Scientist: The target is a DUF3310 domain-containing protein from Neisseria: MKDNINPNHYRAQPVECIEFTQWLNFCLGNAFKYIWRYNQKNGLEDLKKAEWYLQRQISEEPIYSELDDDLWVKGAEQLHECDFNAHQASALLNIWACAFNDTGRELPAALRCVRELIHGYPDDAGGNEK

The starting nanobody, numbered sequentially along its chain, is: QVQLVETGGGLVQAGGSLRLSCAASGRPISRLAMAWFRQAPGTEREFVALINSDGDTKYADSVKGRFVISRDNDKNMAYLQMNSLKSEDTAIYYCGAGLGNNLDLLSNPLNILYWGQGTQVTVSS

Here is the predicted structure of the unmutated complex.
């Protein structure tokens, strides 16, 4: 049987994205979601949405979630178990780390990782709509 | 917010010893992995040593047997004891902190969340 379906099938992660985003504020949760799924769904468009939400968090400083250290450490260990590329994993880890602090100090690193993913994304003239 | 400040760098003759200290503030380091990286002029930042929250350690091959990483969670400090120093150990040394216990992943600087500003170590012949 011929299979011409999806050259971009990715393995499911050992945890679901909602396990993280349920604890994040709106901007960080959306940025996290778009970085999590970009190579499974809308590619460059998702990365640009993630960049926008990170910039929004930096500029408007919406209130961070109040979370405990056990969740912080467990989430990071779960992220290390996932099959992400290096810049993807680093961006997600920085967003997760920043959600438990009140300064957003990790956000520049997350944004830099997203921009590296955008810069390295293969050109695709047909994919992105405004 | 985690802040890291390195001290203890300086000039030392080959064969000598130095002890670097990393003072952490903002959060207890008890849940963090602590690491040392170094950067010589014209090179990329390279891994030196790592100790995770369970006390497991990893060293770069170039420093094994000469350097010892340690932590003191009560004082919120990490340390790098550097013995038998060589001229090729000359670099800016950076303290780093990350989350999780995976020694291989945490030796990659992309997985380090917090960095100090660095301290210069210069080994003269």
């Amino acid at each position: 049987m011929k299979d011409n379906i999806n050259p971009n099938h990715y393995r499911a992660q050992p945890v679901e994205c909602i396990e993280f985003t349920q604890w994040l504020n709106f901007c960080l949760g959306n940025a996290f979601k778009y970085i999590w799924r970009y190579n499974q769904k809308n590619g460059l468009e998702d990365l640009k949405k993630a960049e926008w939400y990170l910039q929004r968090q930096i500029s408007e400083e919406p209130i961070y979630s109040e979370l405990d250290d056990d969740l912080w450490v467990k989430g990071a260990e779960q992220l290390h178990e996932c099959d992400f590329n290096a810049h993807q994993a680093s961006a997600l880890l920085n967003i997760w780390a920043c959600a438990f602090n009140d300064t957003g100090r990790e956000l520049p690193a997350a944004l830099r990782c997203v921009r590296e993913l955008i810069h390295g994304y293969p050109d695709d003239a047909g994919g992105n709509e405004k | 917010q985690v802040q890291l400040v390195e001290t203890g760098g300086g000039l030392v003759q080959a064969g000598g010893s130095l002890r670097l200290s990393c003072a952490a503030s903002g959060r207890p380091i008890s849940r963090l992995a602590m690491a040392w990286f170094r950067q010589a002029p014209g090179t990329e930042r390279e891994f030196v040593a790592l100790i995770n929250s369970d006390g497991d350690t990893k060293y770069a091959d170039s420093v094994k047997g000469r350097f010892v990483i340690s932590r003191d969670n009560d004082k919120n400090m990490a340390y790098l004891q550097m013995n038998s120093l060589k001229s090729e150990d000359t670099a800016i040394y950076y303290c780093g902190a990350g989350l999780g216990n995976n020694l291989d992943l945490l030796s990659n600087p992309l997985n380090i969340l917090y960095w100090g500003q660095g301290t210069q170590v210069t080994v003269s012949s």

All structures and binding outcomes here are computational estimates, and none has been measured.

What does L99E+N111Y+L113A do to the binder?

Colleague: Binder L99 rests on target W72 and A76, N111 grazes target L93, and L113 lies against target L93, N94 and A97. The mutant ranks far lower than the start, which remains the running best. No reliable pose emerges, perhaps because charging one leucine and shortening the other undermines hydrophobic packing.

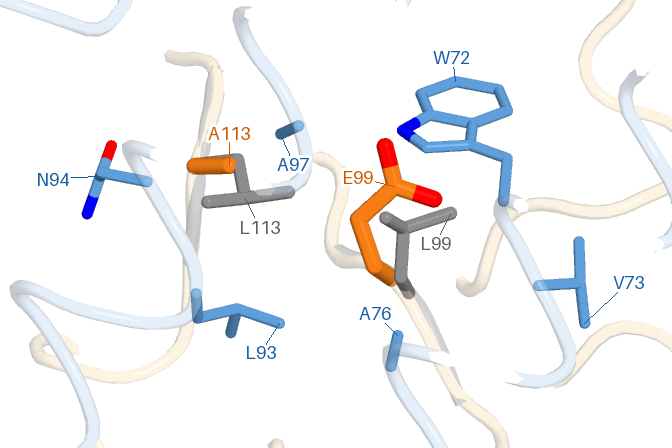
L99E+L113A is overlaid on the earlier pose near target W72, A76 and L93, with old side chains gray, new ones orange and target residues blue. Throughout, dashed lines are the polar contacts of just the one model drawn; the description keeps to bonds found in a majority of the models.

Scientist: What about R31L+N101S+S107R?

Colleague: Binder R31 forms a salt bridge with target D70 and touches V73. Binder N101 hydrogen-bonds to target E77, while S107 has no steady partner. The predicted effect is positive, and all three edits enter the running best. L31 packs against target D69, W72 and V73, S101 bonds to E77 through both backbone and side chain, and R107 stays free. Leucine may suit this partly hydrophobic patch better than arginine, though no edit is isolated.

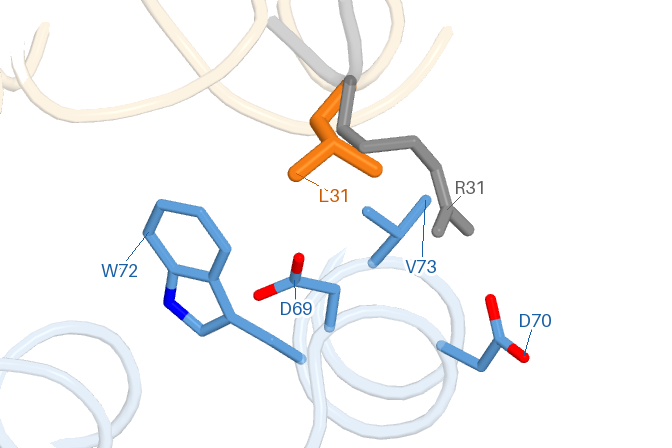
R31L is shown with target D69, D70, W72 and V73.

Scientist: How does G100A+S101G+Y114R fare?

Colleague: Binder G100 skims target A76, E77 and H80, S101 bonds to target E77, and Y114 packs against and hydrogen-bonds to target E106. This is expected to be a much weaker binder than the running best, with no dependable pose. Losing the serine and tyrosine hydroxyls may cost hydrogen bonds to both glutamates.

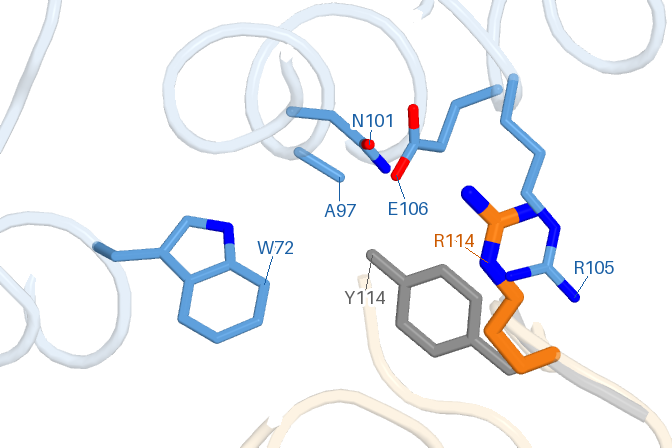
Y114R is overlaid on the earlier pose near target N101, R105 and E106.

Scientist: And R27P+L31V+L113F?

Colleague: Binder R27 pairs with target D69, leans on W72 and bonds to the F100 backbone. L31 covers target D69, W72 and V73, and L113 meets target L93, N94 and A97. The predicted effect is strongly negative. P27 has no steady contact and V31 only brushes V73, whereas F113 keeps the leucine's partners and adds a backbone bond to target R105. The lost CDR1 contacts plausibly outweigh the gains.

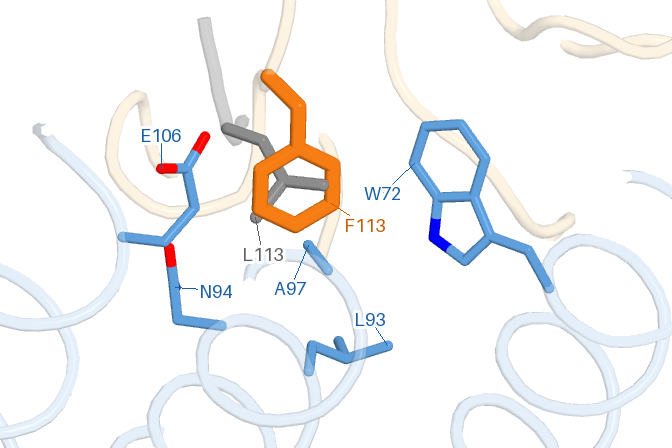
L113F is shown with target L93, N94 and A97.

Scientist: What happens with L99Y+N102S+L113Y?

Colleague: Binder L99 sits on target W72 and A76, N102 grazes target H80, and L113 touches target L93, N94 and A97. The mutant ranks far below the running best and cannot be placed confidently. Tyrosines may be too bulky for the spaces these leucines fill.

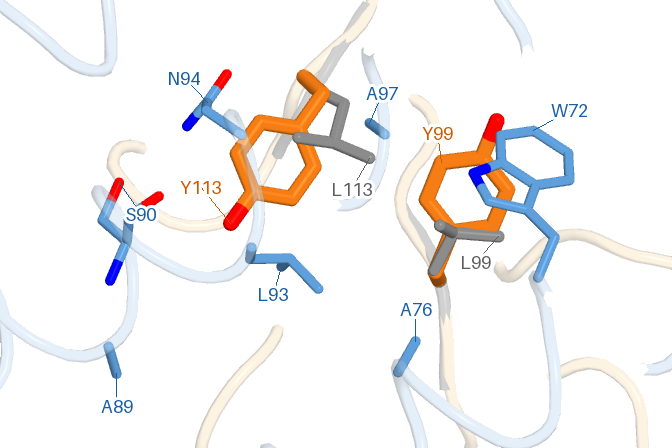
L99Y+L113Y is overlaid on the earlier pose near target W72, A76, L93 and N94.

Scientist: What is predicted for R27K+L99T+G100R?

Colleague: Binder R27 engages target D69, W72 and F100, L99 contacts target W72 and A76, and G100 skims target A76, E77 and H80. These edits are expected to reduce affinity sharply, and the pose is uncertain. Lysine keeps the charge but lacks arginine's flat hydrogen-bonding group, threonine offers less hydrophobic surface, and R100 may crowd the helix.

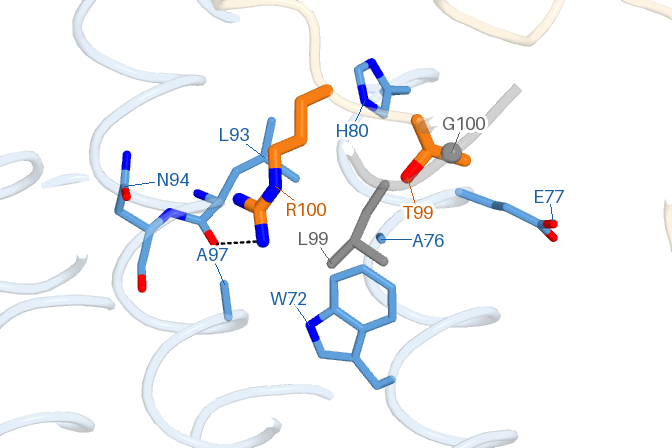
L99T+G100R is shown with target W72, A76, E77 and H80.

Scientist: How about G100E+L110E+L113V?

Colleague: Binder G100 lightly touches target A76, E77 and H80. L110 rests on target A86 and H87 with a backbone bond to S90, and L113 meets target L93, N94 and A97. The mutant ranks far lower. The pose shifts: E100 bonds to target S90, E110 forms a salt bridge with target R112, and V113 moves to target R105 and E106. Binder L99 leaves W72 and A76, so the new polar contacts seem a poor substitute for the original packing.

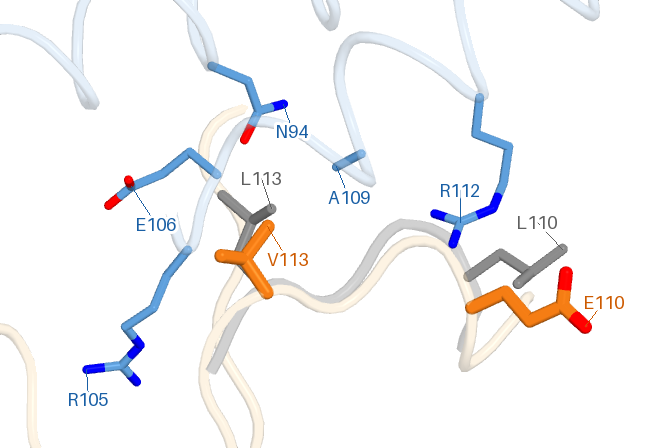
L110E+L113V is shown near target R105, E106 and R112, with the old binder overlaid on the new pose.

Scientist: What does S53R+P109E+N111Y do?

Colleague: Binder S53 and P109 have no steady contacts, and N111 just reaches target S90 and L93. This is expected to be a much stronger binder, and it becomes the running best with all three edits. Y111 packs against target H80, A86, A89 and L93, R53 touches target V73, and E109 stays free. The aromatic ring plausibly fills an underused, largely hydrophobic patch, although its share cannot be separated from the others.

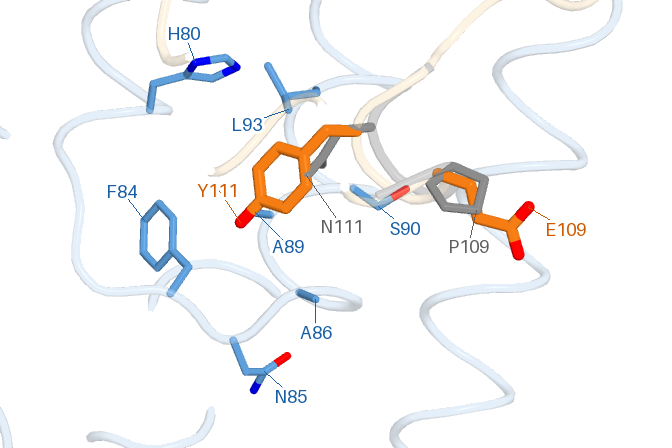
P109E+N111Y is shown with target H80, A86, A89 and L93.

Scientist: And G100N+L113F+Y114H?

Colleague: Binder G100 skims target A76, E77 and H80, and L113 lies on target L93 and N94. Y114 bonds to target N101 and E106 and touches T103. The predicted effect is strongly negative, with no trustworthy pose. Larger residues at 100 and 113 may crowd the interface, while histidine may fall short of tyrosine's partners.

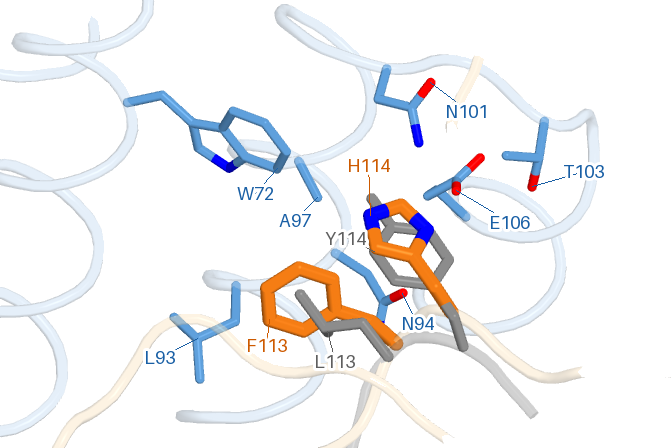
L113F+Y114H is shown with target L93, N94, N101 and E106.

Scientist: Where does L31R+S101T+L106F rank?

Colleague: Binder L31 covers target D69, W72 and V73, S101 bonds to target E77, and L106 leans on target H80. It ranks far lower than the running best. T101 and F106 keep those partners, while R31 regains the salt bridge to target D70 but gives up D69 and W72. Binder R53 also gains a salt bridge, to E77. This again suggests that packing at 31 matters more than charge pairing, though the other edits may contribute.

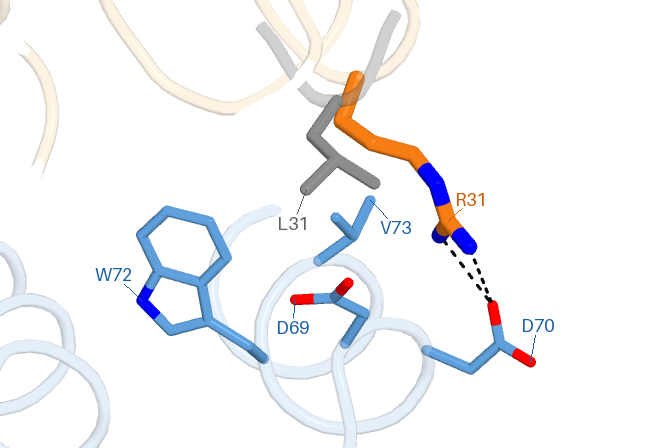
L31R is shown with target D69, D70, W72 and V73.

Scientist: What comes of G100R+L110Q+Y114Q?

Colleague: Binder G100 grazes target A76, E77 and H80, L110 contacts target A86, H87 and S90, and Y114 engages target N101, T103 and E106. A large reduction in affinity is expected, and no clear pose forms. Flexible, polar glutamines probably replace the leucine and tyrosine packing poorly, and arginine may not fit at 100.

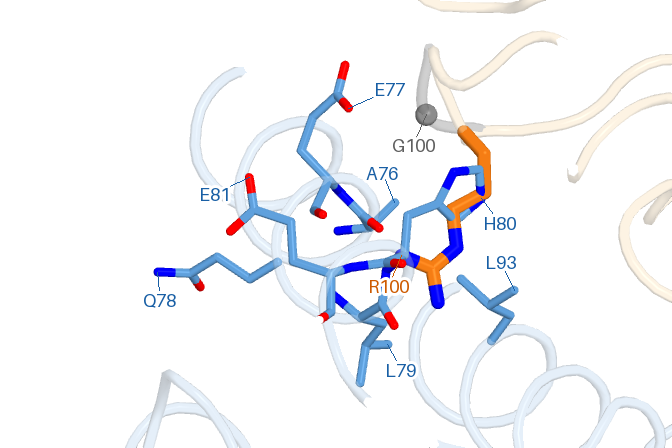
G100R is overlaid on the earlier pose near target A76, E77 and H80.

Scientist: What about L31I+G100A+Y114I?

Colleague: Binder L31 touches target D69, W72 and V73, G100 skims target A76, E77 and H80, and Y114 bonds to target N101 and E106. The mutant ranks far lower. I31 keeps the same partners, but I114 only brushes target N101. A100 presses on H80, and binder L99 loses its backbone bond to that histidine. The missing hydrogen bonds are a likely cause, and even a methyl group at 100 may displace the loop.

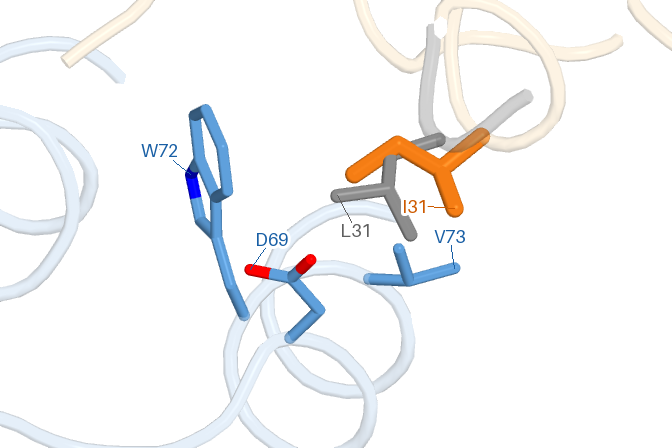
L31I is shown with target D69, W72 and V73.

Scientist: How does L31M+S101K+L106S compare?

Colleague: Binder L31 rests on target D69, W72 and V73, S101 bonds to target E77, and L106 meets target H80. It is expected to bind much more weakly than the running best, and its placement is unresolved. Despite a charge that complements E77, lysine may be too long at 101, and serine offers H80 little packing surface.

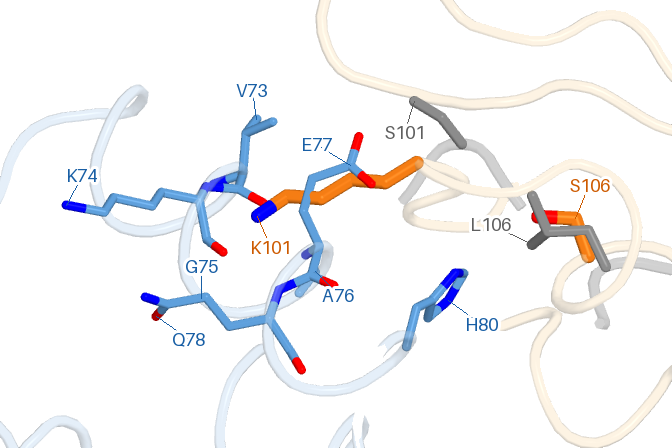
S101K+L106S is overlaid on the earlier pose near target E77 and H80.

Scientist: And R27N+N102T+N108W?

Colleague: Binder R27 pairs with target D69, lies on W72 and bonds to target F100 and N101. Binder N102 touches target H80, and N108 grazes target A86. The predicted effect is strongly negative, without a reliable pose. Asparagine lacks arginine's charge and reach, which may explain the loss, though the bulky tryptophan could also interfere.

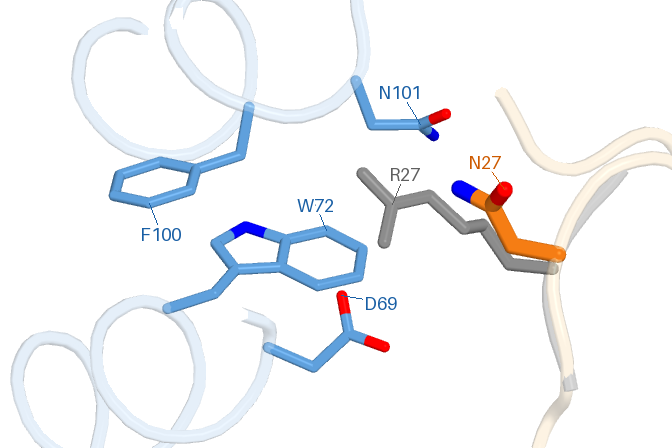
R27N is overlaid on the earlier pose near target D69, W72, F100 and N101.

Scientist: What happens with R27N+L99N+L113Y?

Colleague: Binder R27 holds target D69, W72, F100 and N101. L99 contacts target W72, A76 and H80, and L113 sits on target L93 and N94. This mutant ranks far lower and has no convincing pose. It probably weakens the CDR1 salt bridge and the CDR3 hydrophobic packing together.

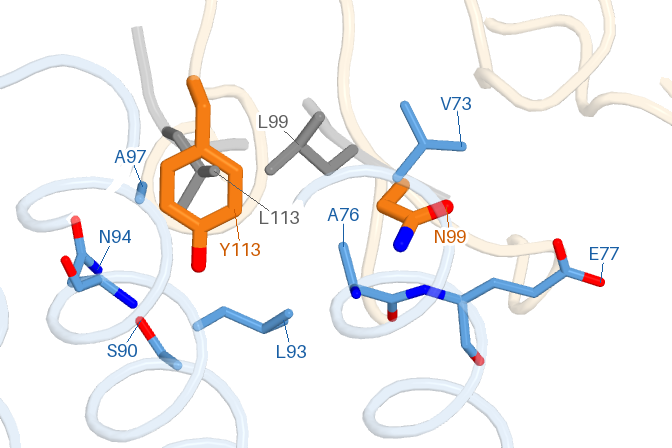
L99N+L113Y is shown with target A76, L93 and N94.

Scientist: What is predicted for L32I+N102L+L105Q?

Colleague: Binder L32 lightly touches target W72, while N102 and L105 both rest on target H80. The edits are expected to reduce affinity. I32 packs against W72, L102 stays on H80, and Q105 adds hydrogen bonds to H80, while binder R27 loses its packing with target N101. These contacts do not clearly explain the decline.

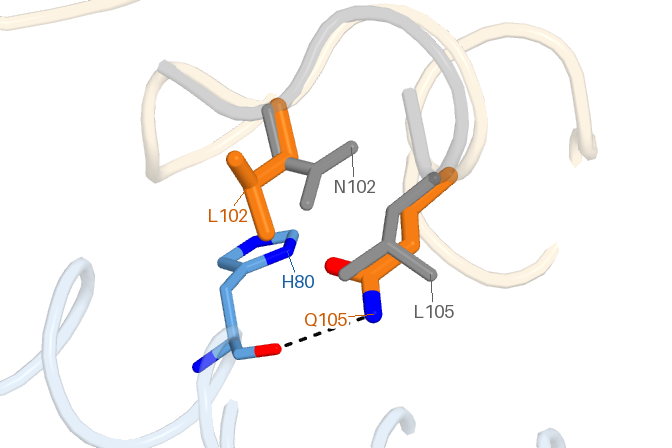
N102L+L105Q is shown with target H80.

Scientist: How about R27Q+L106N+Y114H?

Colleague: Binder R27 engages target D69, W72, F100 and N101, L106 leans on target H80, and Y114 contacts target N101, T103 and E106. A much weaker binder is expected, with no dependable pose. Glutamine cannot form the salt bridge, and the other edits may erode packing and hydrogen bonding.

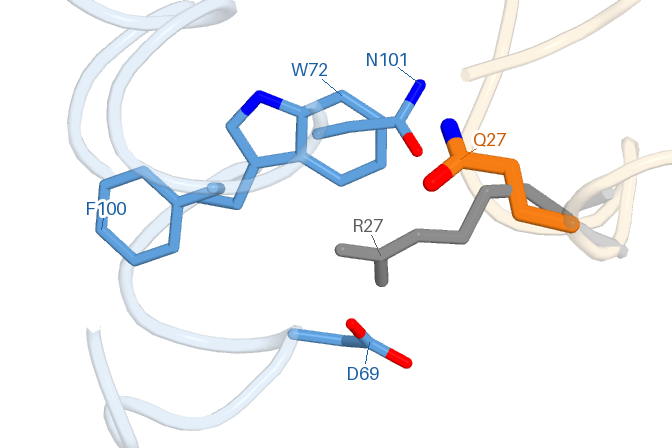
R27Q is overlaid on the earlier pose near target D69, W72, F100 and N101.

Scientist: Which design is best overall?

Colleague: The one carrying R31L+S53R+N101S+S107R+P109E+N111Y, which ranks far higher than the start and has a confidently predicted interface: QVQLVETGGGLVQAGGSLRLSCAASGRPISLLAMAWFRQAPGTEREFVALINRDGDTKYADSVKGRFVISRDNDKNMAYLQMNSLKSEDTAIYYCGAGLGSNLDLLRNELYILYWGQGTQVTVSS

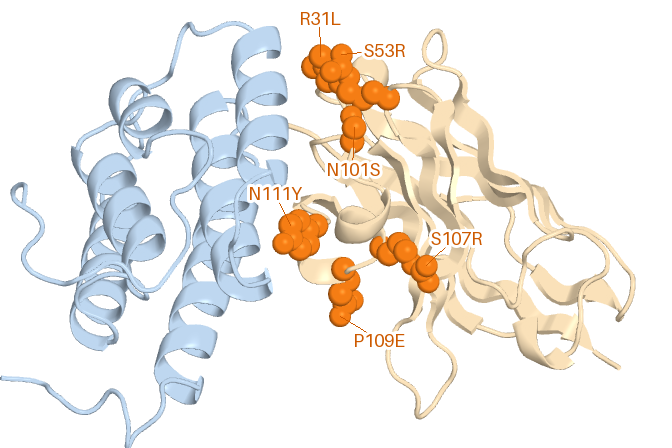
The whole final complex shows the target in pale blue and the binder in pale orange, with side chains that differ from the start as orange spheres.

Scientist: What does this target want from a binder?

Colleague: The predictions favor hydrophobic packing along its helices: leucines at binder 31 and 99 around target W72, leucines at 105 and 106 on target H80, and L110, Y111 and L113 across the target stretch from A86 to N94. They also favor specific polar partners, with arginine at binder 27 for target D69, serine at binder 101 for target E77, and tyrosine at 114 for target N101 and E106.

They disfavor adding a side chain at binder G100, replacing R27 or Y114, and making L99, L110 or L113 polar or different in size. Extra salt bridges or hydrogen bonds do not by themselves raise a design's rank. Because every mutant combines edits, each preference at a single position remains an inference.